# Reading a minibinder's interface with a TerB family protein

The starting design is a helical minibinder of 79 residues, which the prediction cannot place reliably on its target, a TerB family tellurite resistance protein.

Target: MEFTYNQKMSIVRLLLDIIRVDGKIDARETFLFEEINNELGLLPEDHFKANEYNTLLSLCVIKAMTPEQKKAFSDMVVRMILADEEVMDNERIAYMDICEFCKIEPVSL

Starting binder: QDIVEYFFETLEEFYDILKKRSLNSEFIRKVFEEFLPVYEVYEEYKDDDDDDDEDALLYALEKDDSAFEFYVVIFSVLQ

The predicted pose of the binder on its target:
Amino acid sequence: MEFTYNQKMSIVRLLLDIIRVDGKIDARETFLFEEINNELGLLPEDHFKANEYNTLLSLCVIKAMTPEQKKAFSDMVVRMILADEEVMDNERIAYMDICEFCKIEPVSL
Amino acid sequence: QDIVEYFFETLEEFYDILKKRSLNSEFIRKVFEEFLPVYEVYEEYKDDDDDDDEDALLYALEKDDSAFEFYVVIFSVLQ
């Protein structure tokens, strides 16, 4: 599955937003976040740049992706939400809102 | 002309969706807060400059790199 650099950074920005929605940082989420960045082929220097990306612009980039790319993104989000074996209400709500905005069929959480 | 109208319609649509959803989602509330400055730039120039909507948009884009980025991405998404 191939993504452009802008698509990768948009994905990473949204994953950061989901991790931060409850104001807590979990070590399992951090580890999985770094694993996803490696799967995308991103370098550590790219991690800092993701914080500079706009969330709404990132959503628009995801919305424009192919169905296969959208499925991959949805799977990454689900992996992050399930990282601590407990689904937080705010994370589930954020996932559902992202899917609705981006026209992605959500997976049941 | 058509491009400018398309951009304005997209901004109005996003405003309505984000405002409505922000009532029940902390995530969307944050997105709405990031969107508002861009929308306010658009509101200021669409009403204050009756001569040409395209000129107002170009002026707003020159003043705010974020507004230009929204224009480019929104146009790309709606293609």

Every structure and binding outcome here is computed, not measured. Mutations are always in the binder, and the working design is the best one so far.

## Round 1

R21K changes a loop residue, while F27N and I28L change helix 2. None has reliable contacts yet. What is the verdict?

Predicted to be detrimental. The binder remains unplaced, so contacts cannot explain why.

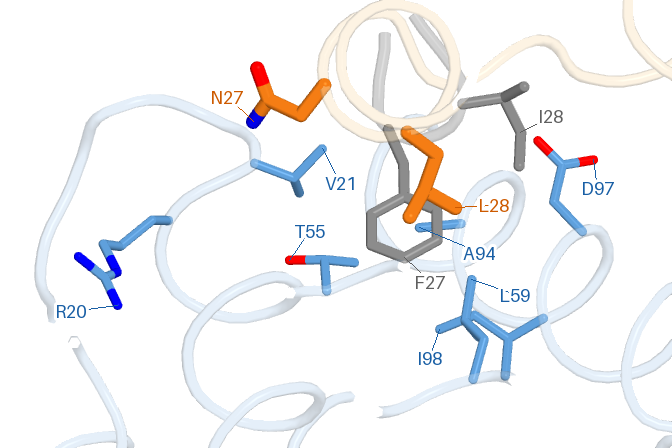
F27N and I28L near target Thr55, Leu59 and Ile98, with old side chains gray, new ones orange and target residues blue. These views use one predicted model apiece and draw its polar contacts as dashes; the text follows the consensus of the predictions, so the two can differ.

## Round 2

A56L in helix 3 and V73Q in helix 4 also replace residues without dependable contacts. Is predicted binding better, worse or the same?

Far better, and both mutations enter the working design. The binder now settles, with Gln73 against target Leu57 and its own Leu56 making no lasting contact. Glutamine may suit an interface edge, or leucine may steady the fold; their effects are not separated.

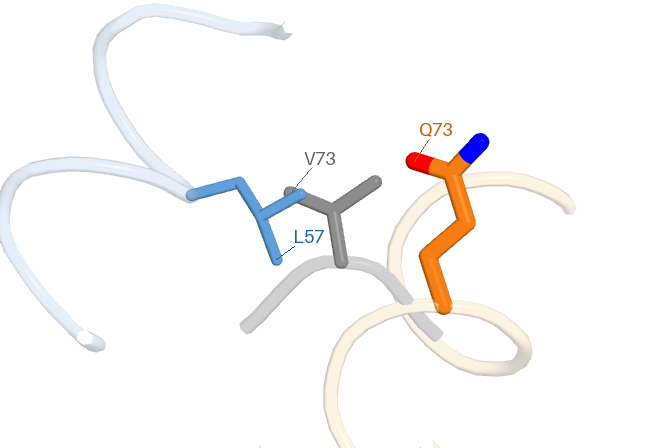
V73Q beside target Leu57, with the old binder overlaid on the new pose.

## Round 3

E26K changes a helix 2 glutamate that grazes target Val21. I74T changes a helix 4 isoleucine resting on target Leu57 and Cys60. Is predicted binding impaired?

Yes, severely. Lys26 leans on target Val21, but Thr74 loses steady contact, and binder Lys30 loses its salt bridge to target Asp17. Threonine may be too small and polar for this hydrophobic patch.

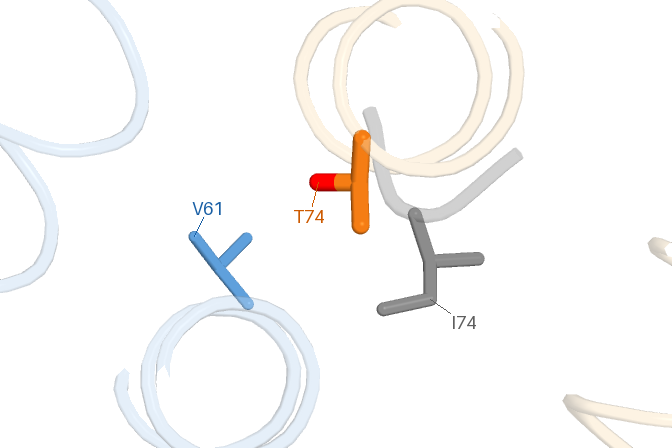
I74T near target Val61, with the old binder overlaid on the new pose.

## Round 4

T10A removes a helix 1 hydrogen bond to target Lys63. V38F enlarges a helix 2 residue touching target Leu56, and L78F a helix 4 residue skimming target Cys60 and Ala64. Is this favourable or unfavourable?

Strongly unfavourable, by prediction. No reliable pose remains. The missing hydroxyl or crowding by either ring could be responsible.

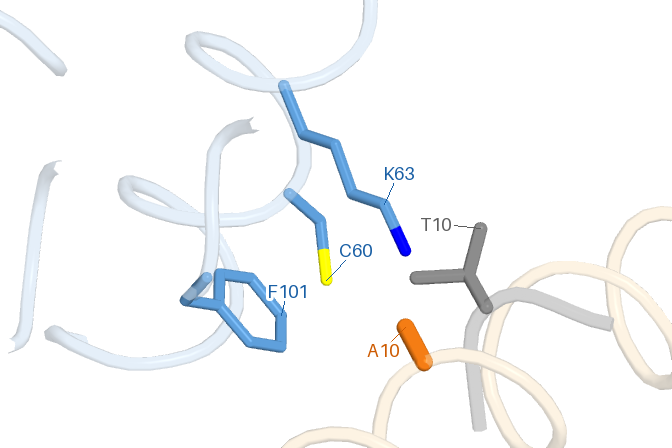
T10A with target Cys60, Lys63 and Phe101.

## Round 5

I17F alters a helix 1 contact with target Glu100 and Phe101. E34L replaces a helix 2 glutamate that touches target Asn54 and Thr55 and hydrogen-bonds to the backbone of target Thr55 and Leu56. Would these hurt binding?

Yes, they are predicted to hurt badly. Phe17 keeps the same partners, but Leu34 holds none. Leucine's side chain cannot accept hydrogen bonds, so a lost backbone anchor is the likelier cause.

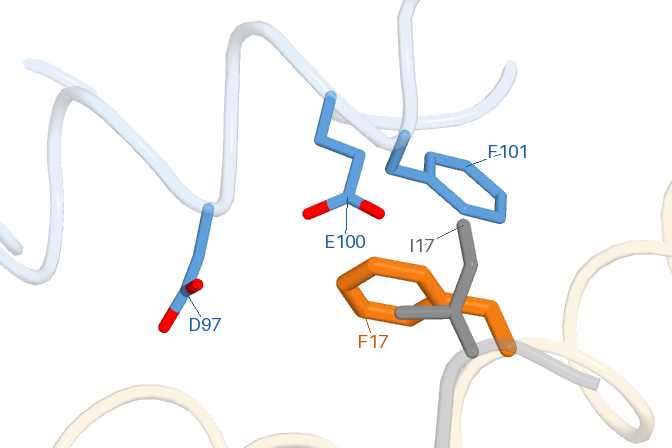
I17F with target Asp97, Glu100 and Phe101.

## Round 6

V4I in helix 1 and D64S in a loop change residues with no lasting target contact. R21K changes the arginine salt-bridged to target Asp97 and Glu100. Does this variant hold on more tightly?

The prediction says yes, and all three are carried forward. Lys21 keeps both bridges, Ile4 and Ser64 stay off the target, and binder Val77 gains target Leu57 while some other packing disappears. These contacts do not clearly explain the gain.

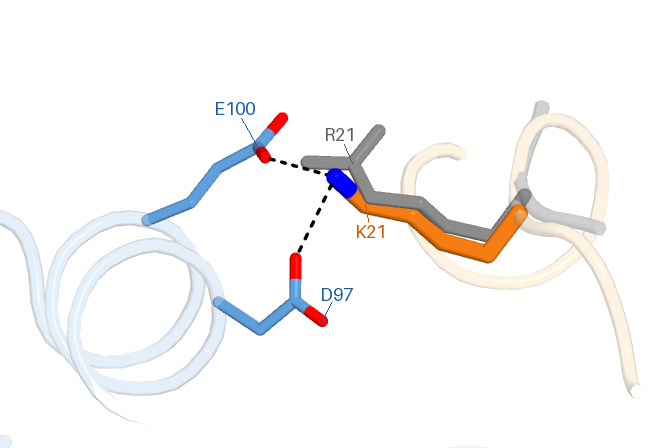
R21K with target Asp97 and Glu100.

## Round 7

K30F replaces a helix 2 lysine that bridges to target Asp17 and hydrogen-bonds to target Thr55, near positively charged target Arg13. In helix 4, I74T alters the contact with target Leu57 and Cys60, and V77L that with target Asn6, Leu57 and Val61. What is the verdict?

Highly detrimental, as modelled. Phe30 merely rests on target Thr55, Thr74 only brushes target Leu57, and Leu77 loses target Val61. Polar pairing and hydrophobic fit probably both suffer.

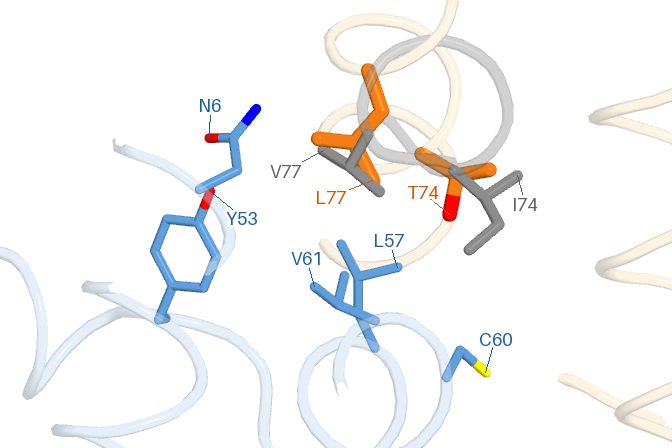
V77L and I74T with target Asn6, Leu57, Cys60 and Val61.

## Round 8

F7Y changes a helix 1 ring on target Cys60, V31L a helix 2 valine on target Leu59, and V77L the valine on target Asn6, Leu57 and Val61. Is predicted binding better, worse or unchanged?

Worse. Tyr7 adds target Leu57, and Leu31 adds target Leu56 and Phe101, yet Leu77 disengages. Compact valine may fit position 77 better, and extra contacts elsewhere need not compensate.

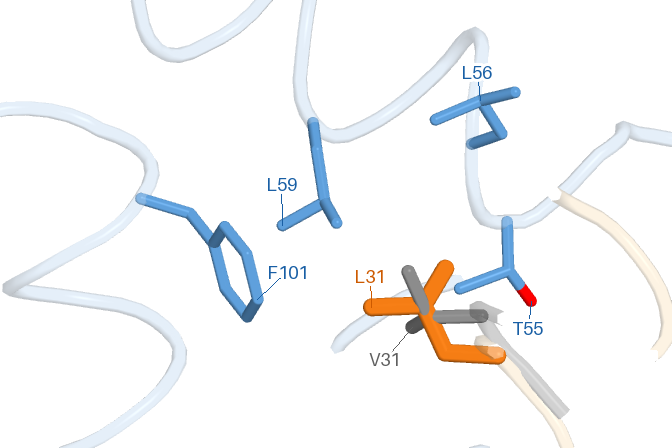
V31L with target Thr55, Leu56, Leu59 and Phe101.

## Round 9

L18Q replaces a helix 1 leucine lying against target Phe101. E33R reverses a helix 2 charge with no regular target partner. Is predicted binding impaired?

Yes, greatly. Neither new residue holds a contact, and binder Val31 leaves target Leu59. A polar amide is probably a poor cover for the target's aromatic ring.

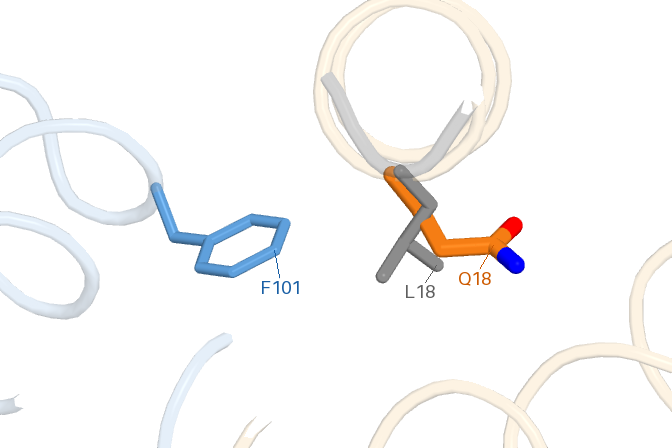
L18Q beside target Phe101.

## Round 10

T10D replaces the threonine bonded to target Lys63, and K30F the lysine paired with target Asp17 and Thr55. Is the combination favourable or unfavourable?

Predicted to be very unfavourable. The binder has no dependable placement, perhaps because two polar anchors are disturbed at once.

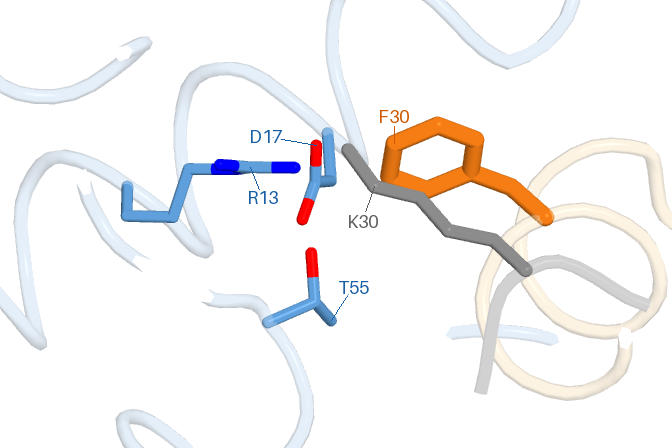
K30F with target Arg13, Asp17 and Thr55.

## Round 11

L18Q, E26K and I74T change residues that respectively contact target Phe101, graze target Val21, and cover target Leu57 and Cys60. Would they hurt binding?

Yes, a large loss is expected. The binder shifts, and Lys26 reaches target Asp22, forming a salt bridge, and Asn90. Gln18 disengages and Thr74 hardly touches target Leu57, suggesting the new bridge cannot replace hydrophobic packing.

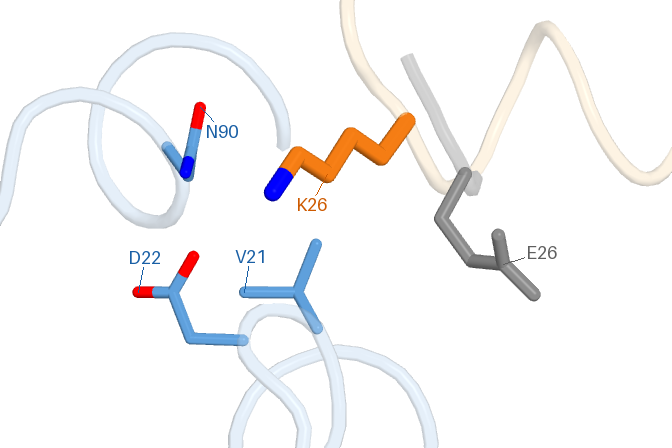
E26K with target Val21, Asp22 and Asn90.

## Round 12

T10D and K30F again replace the partners of target Lys63 and Asp17, now with E69S at a helix 4 position lacking steady contact. Does this variant hold on more tightly?

No, its predicted grip loosens sharply. Asp10 does bridge to target Lys63, but binder Tyr6 loses its hydrogen bond there. Phe30 keeps only packing on target Thr55, and Ser69 stays clear. The new charge pair apparently cannot offset the losses.

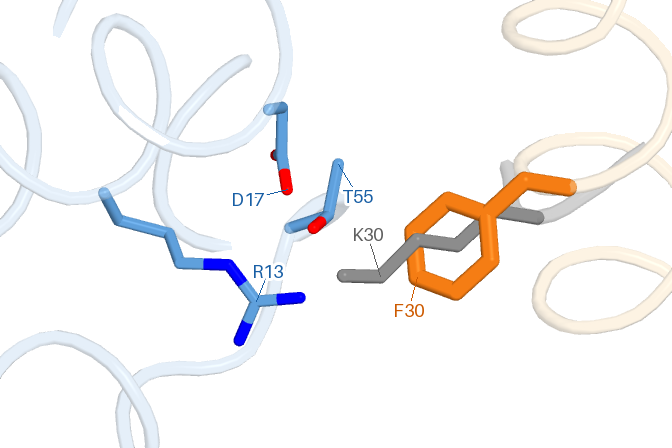
K30F beside target Arg13, Asp17 and Thr55.

## Round 13

Y6N replaces a helix 1 tyrosine that hydrogen-bonds to target Lys63 and touches target Ala64. L18F enlarges the leucine on target Phe101, and F35E puts an acid in place of a helix 2 ring on target Leu56. What is the verdict?

Very detrimental in the prediction. The pose moves, and Asn6 and Phe18 both lose contact, although Glu35 keeps target Leu56 and hydrogen-bonds to target Asn54. Asparagine may be too short, and position 18 may need leucine's shape as well as its hydrophobicity.

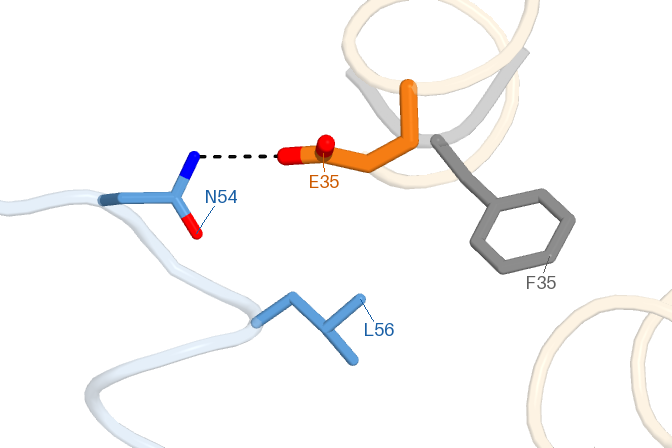
F35E with target Asn54 and Leu56, with the old binder overlaid on the new pose.

## Round 14

E26K changes the glutamate skimming target Val21, and K30F the lysine bonded to target Asp17 and Thr55. Is predicted binding better, worse or the same?

Worse. Lys26 only grazes target Arg20 and Val21, while Phe30 rests on target Thr55 without either polar bond. Every variant with K30F has fallen behind, suggesting that those bonds outweigh any repulsion from target Arg13.

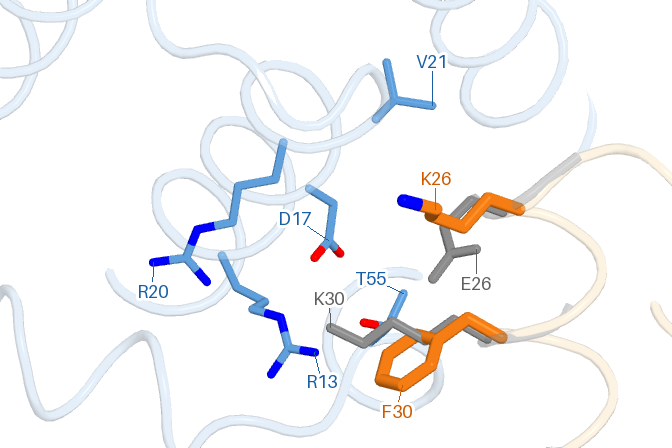
K30F and E26K with target Arg13, Asp17, Arg20, Val21 and Thr55.

## Round 15

E13D shortens a helix 1 glutamate bridging target Lys63 and Lys103. K21E reverses the charge facing target Asp97 and Glu100, and L78I reshapes a light contact with target Cys60, Val61 and Ala64. Is predicted binding impaired?

Yes, heavily, and no trustworthy pose survives. Glu21 would likely repel the two acids, while Asp13 may fall short of the lysines.

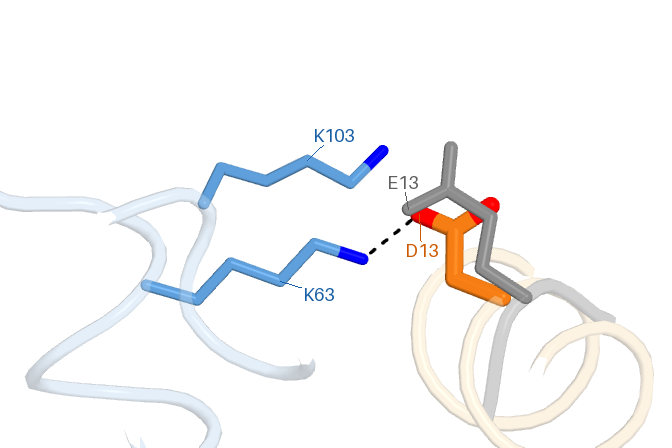
E13D with target Lys63 and Lys103.

## Round 16

F27M replaces a helix 2 ring nestled among target Asp17, Thr55, Leu59, Asp97 and Ile98. I74V and V77S shrink two residues on the patch around target Leu57. Is this favourable or unfavourable?

Predicted to be deeply unfavourable. In a shifted pose, Met27 touches only target Asp17 and Val21, Val74 loses target Cys60, and Ser77 just brushes target Asn6. Both surfaces are probably underfilled.

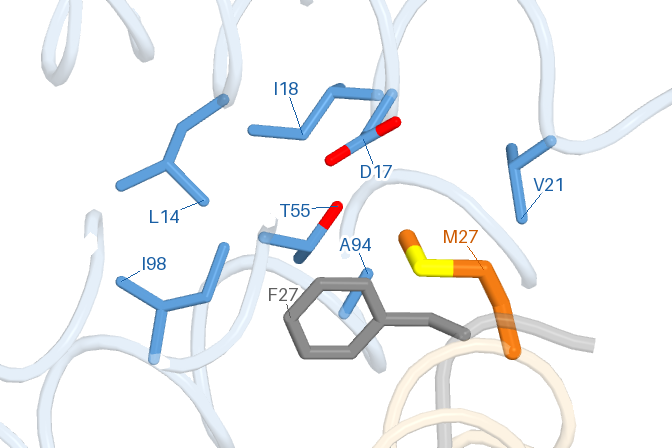
F27M with target Leu14, Asp17, Val21, Thr55 and Ile98.

## Round 17

F27S removes the ring lying between target Leu59, Ile98 and their neighbours. Q73W enlarges the glutamine on target Leu57. Would these hurt binding?

Yes, the expected damage is large, and the placement becomes uncertain. Serine probably leaves a hollow, and tryptophan may crowd the interface edge.

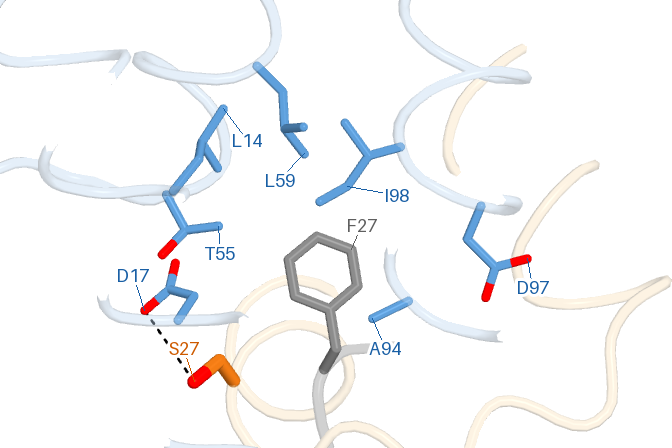
F27S with target Asp17, Thr55, Leu59, Asp97 and Ile98.

## What the target wants

The best design comes from round 6 and carries V4I, R21K, A56L, D64S and V73Q. It has a confidently modelled interface and far better predicted binding than the start.

Final binder: QDIIEYFFETLEEFYDILKKKSLNSEFIRKVFEEFLPVYEVYEEYKDDDDDDDEDLLLYALEKSDSAFEFYVQIFSVLQ

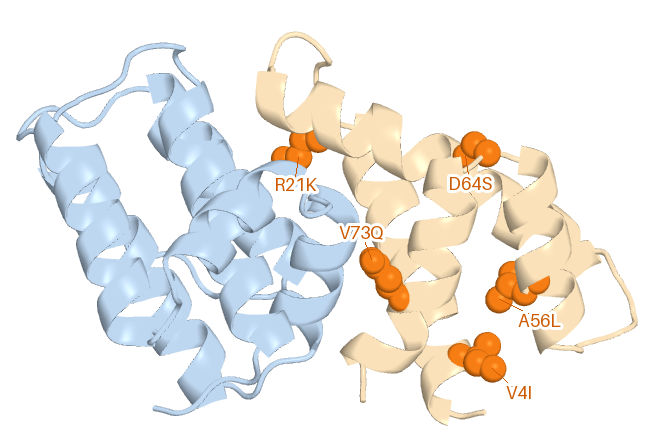
The final complex, with the target pale blue, the binder pale orange and side chains changed from the start as orange spheres.

No mutation was tested alone, so preferences at single positions are inferences. The predictions favour well-fitted hydrophobic side chains: binder Phe27 between target Leu59 and Ile98, Leu18 on target Phe101, and Ile74 and Val77 across target Leu57, Cys60 and Val61. Binder Phe14, Phe35 and Phe70 also cover target Leu56.

Around this core, they favour matched polar partners. Binder Tyr6 and Thr10 offer hydroxyls to target Lys63, Glu13 pairs with target Lys63 and Lys103, and Glu34 accepts hydrogen bonds from the target backbone. Positive charges suit binder position 21, facing target Asp97 and Glu100, and position 30, facing target Asp17.

They disfavour smaller or more polar residues in the hydrophobic core, extra bulk at binder positions 18 and 77, hydrophobic replacements for Lys30 or Glu34, and an acid at position 21.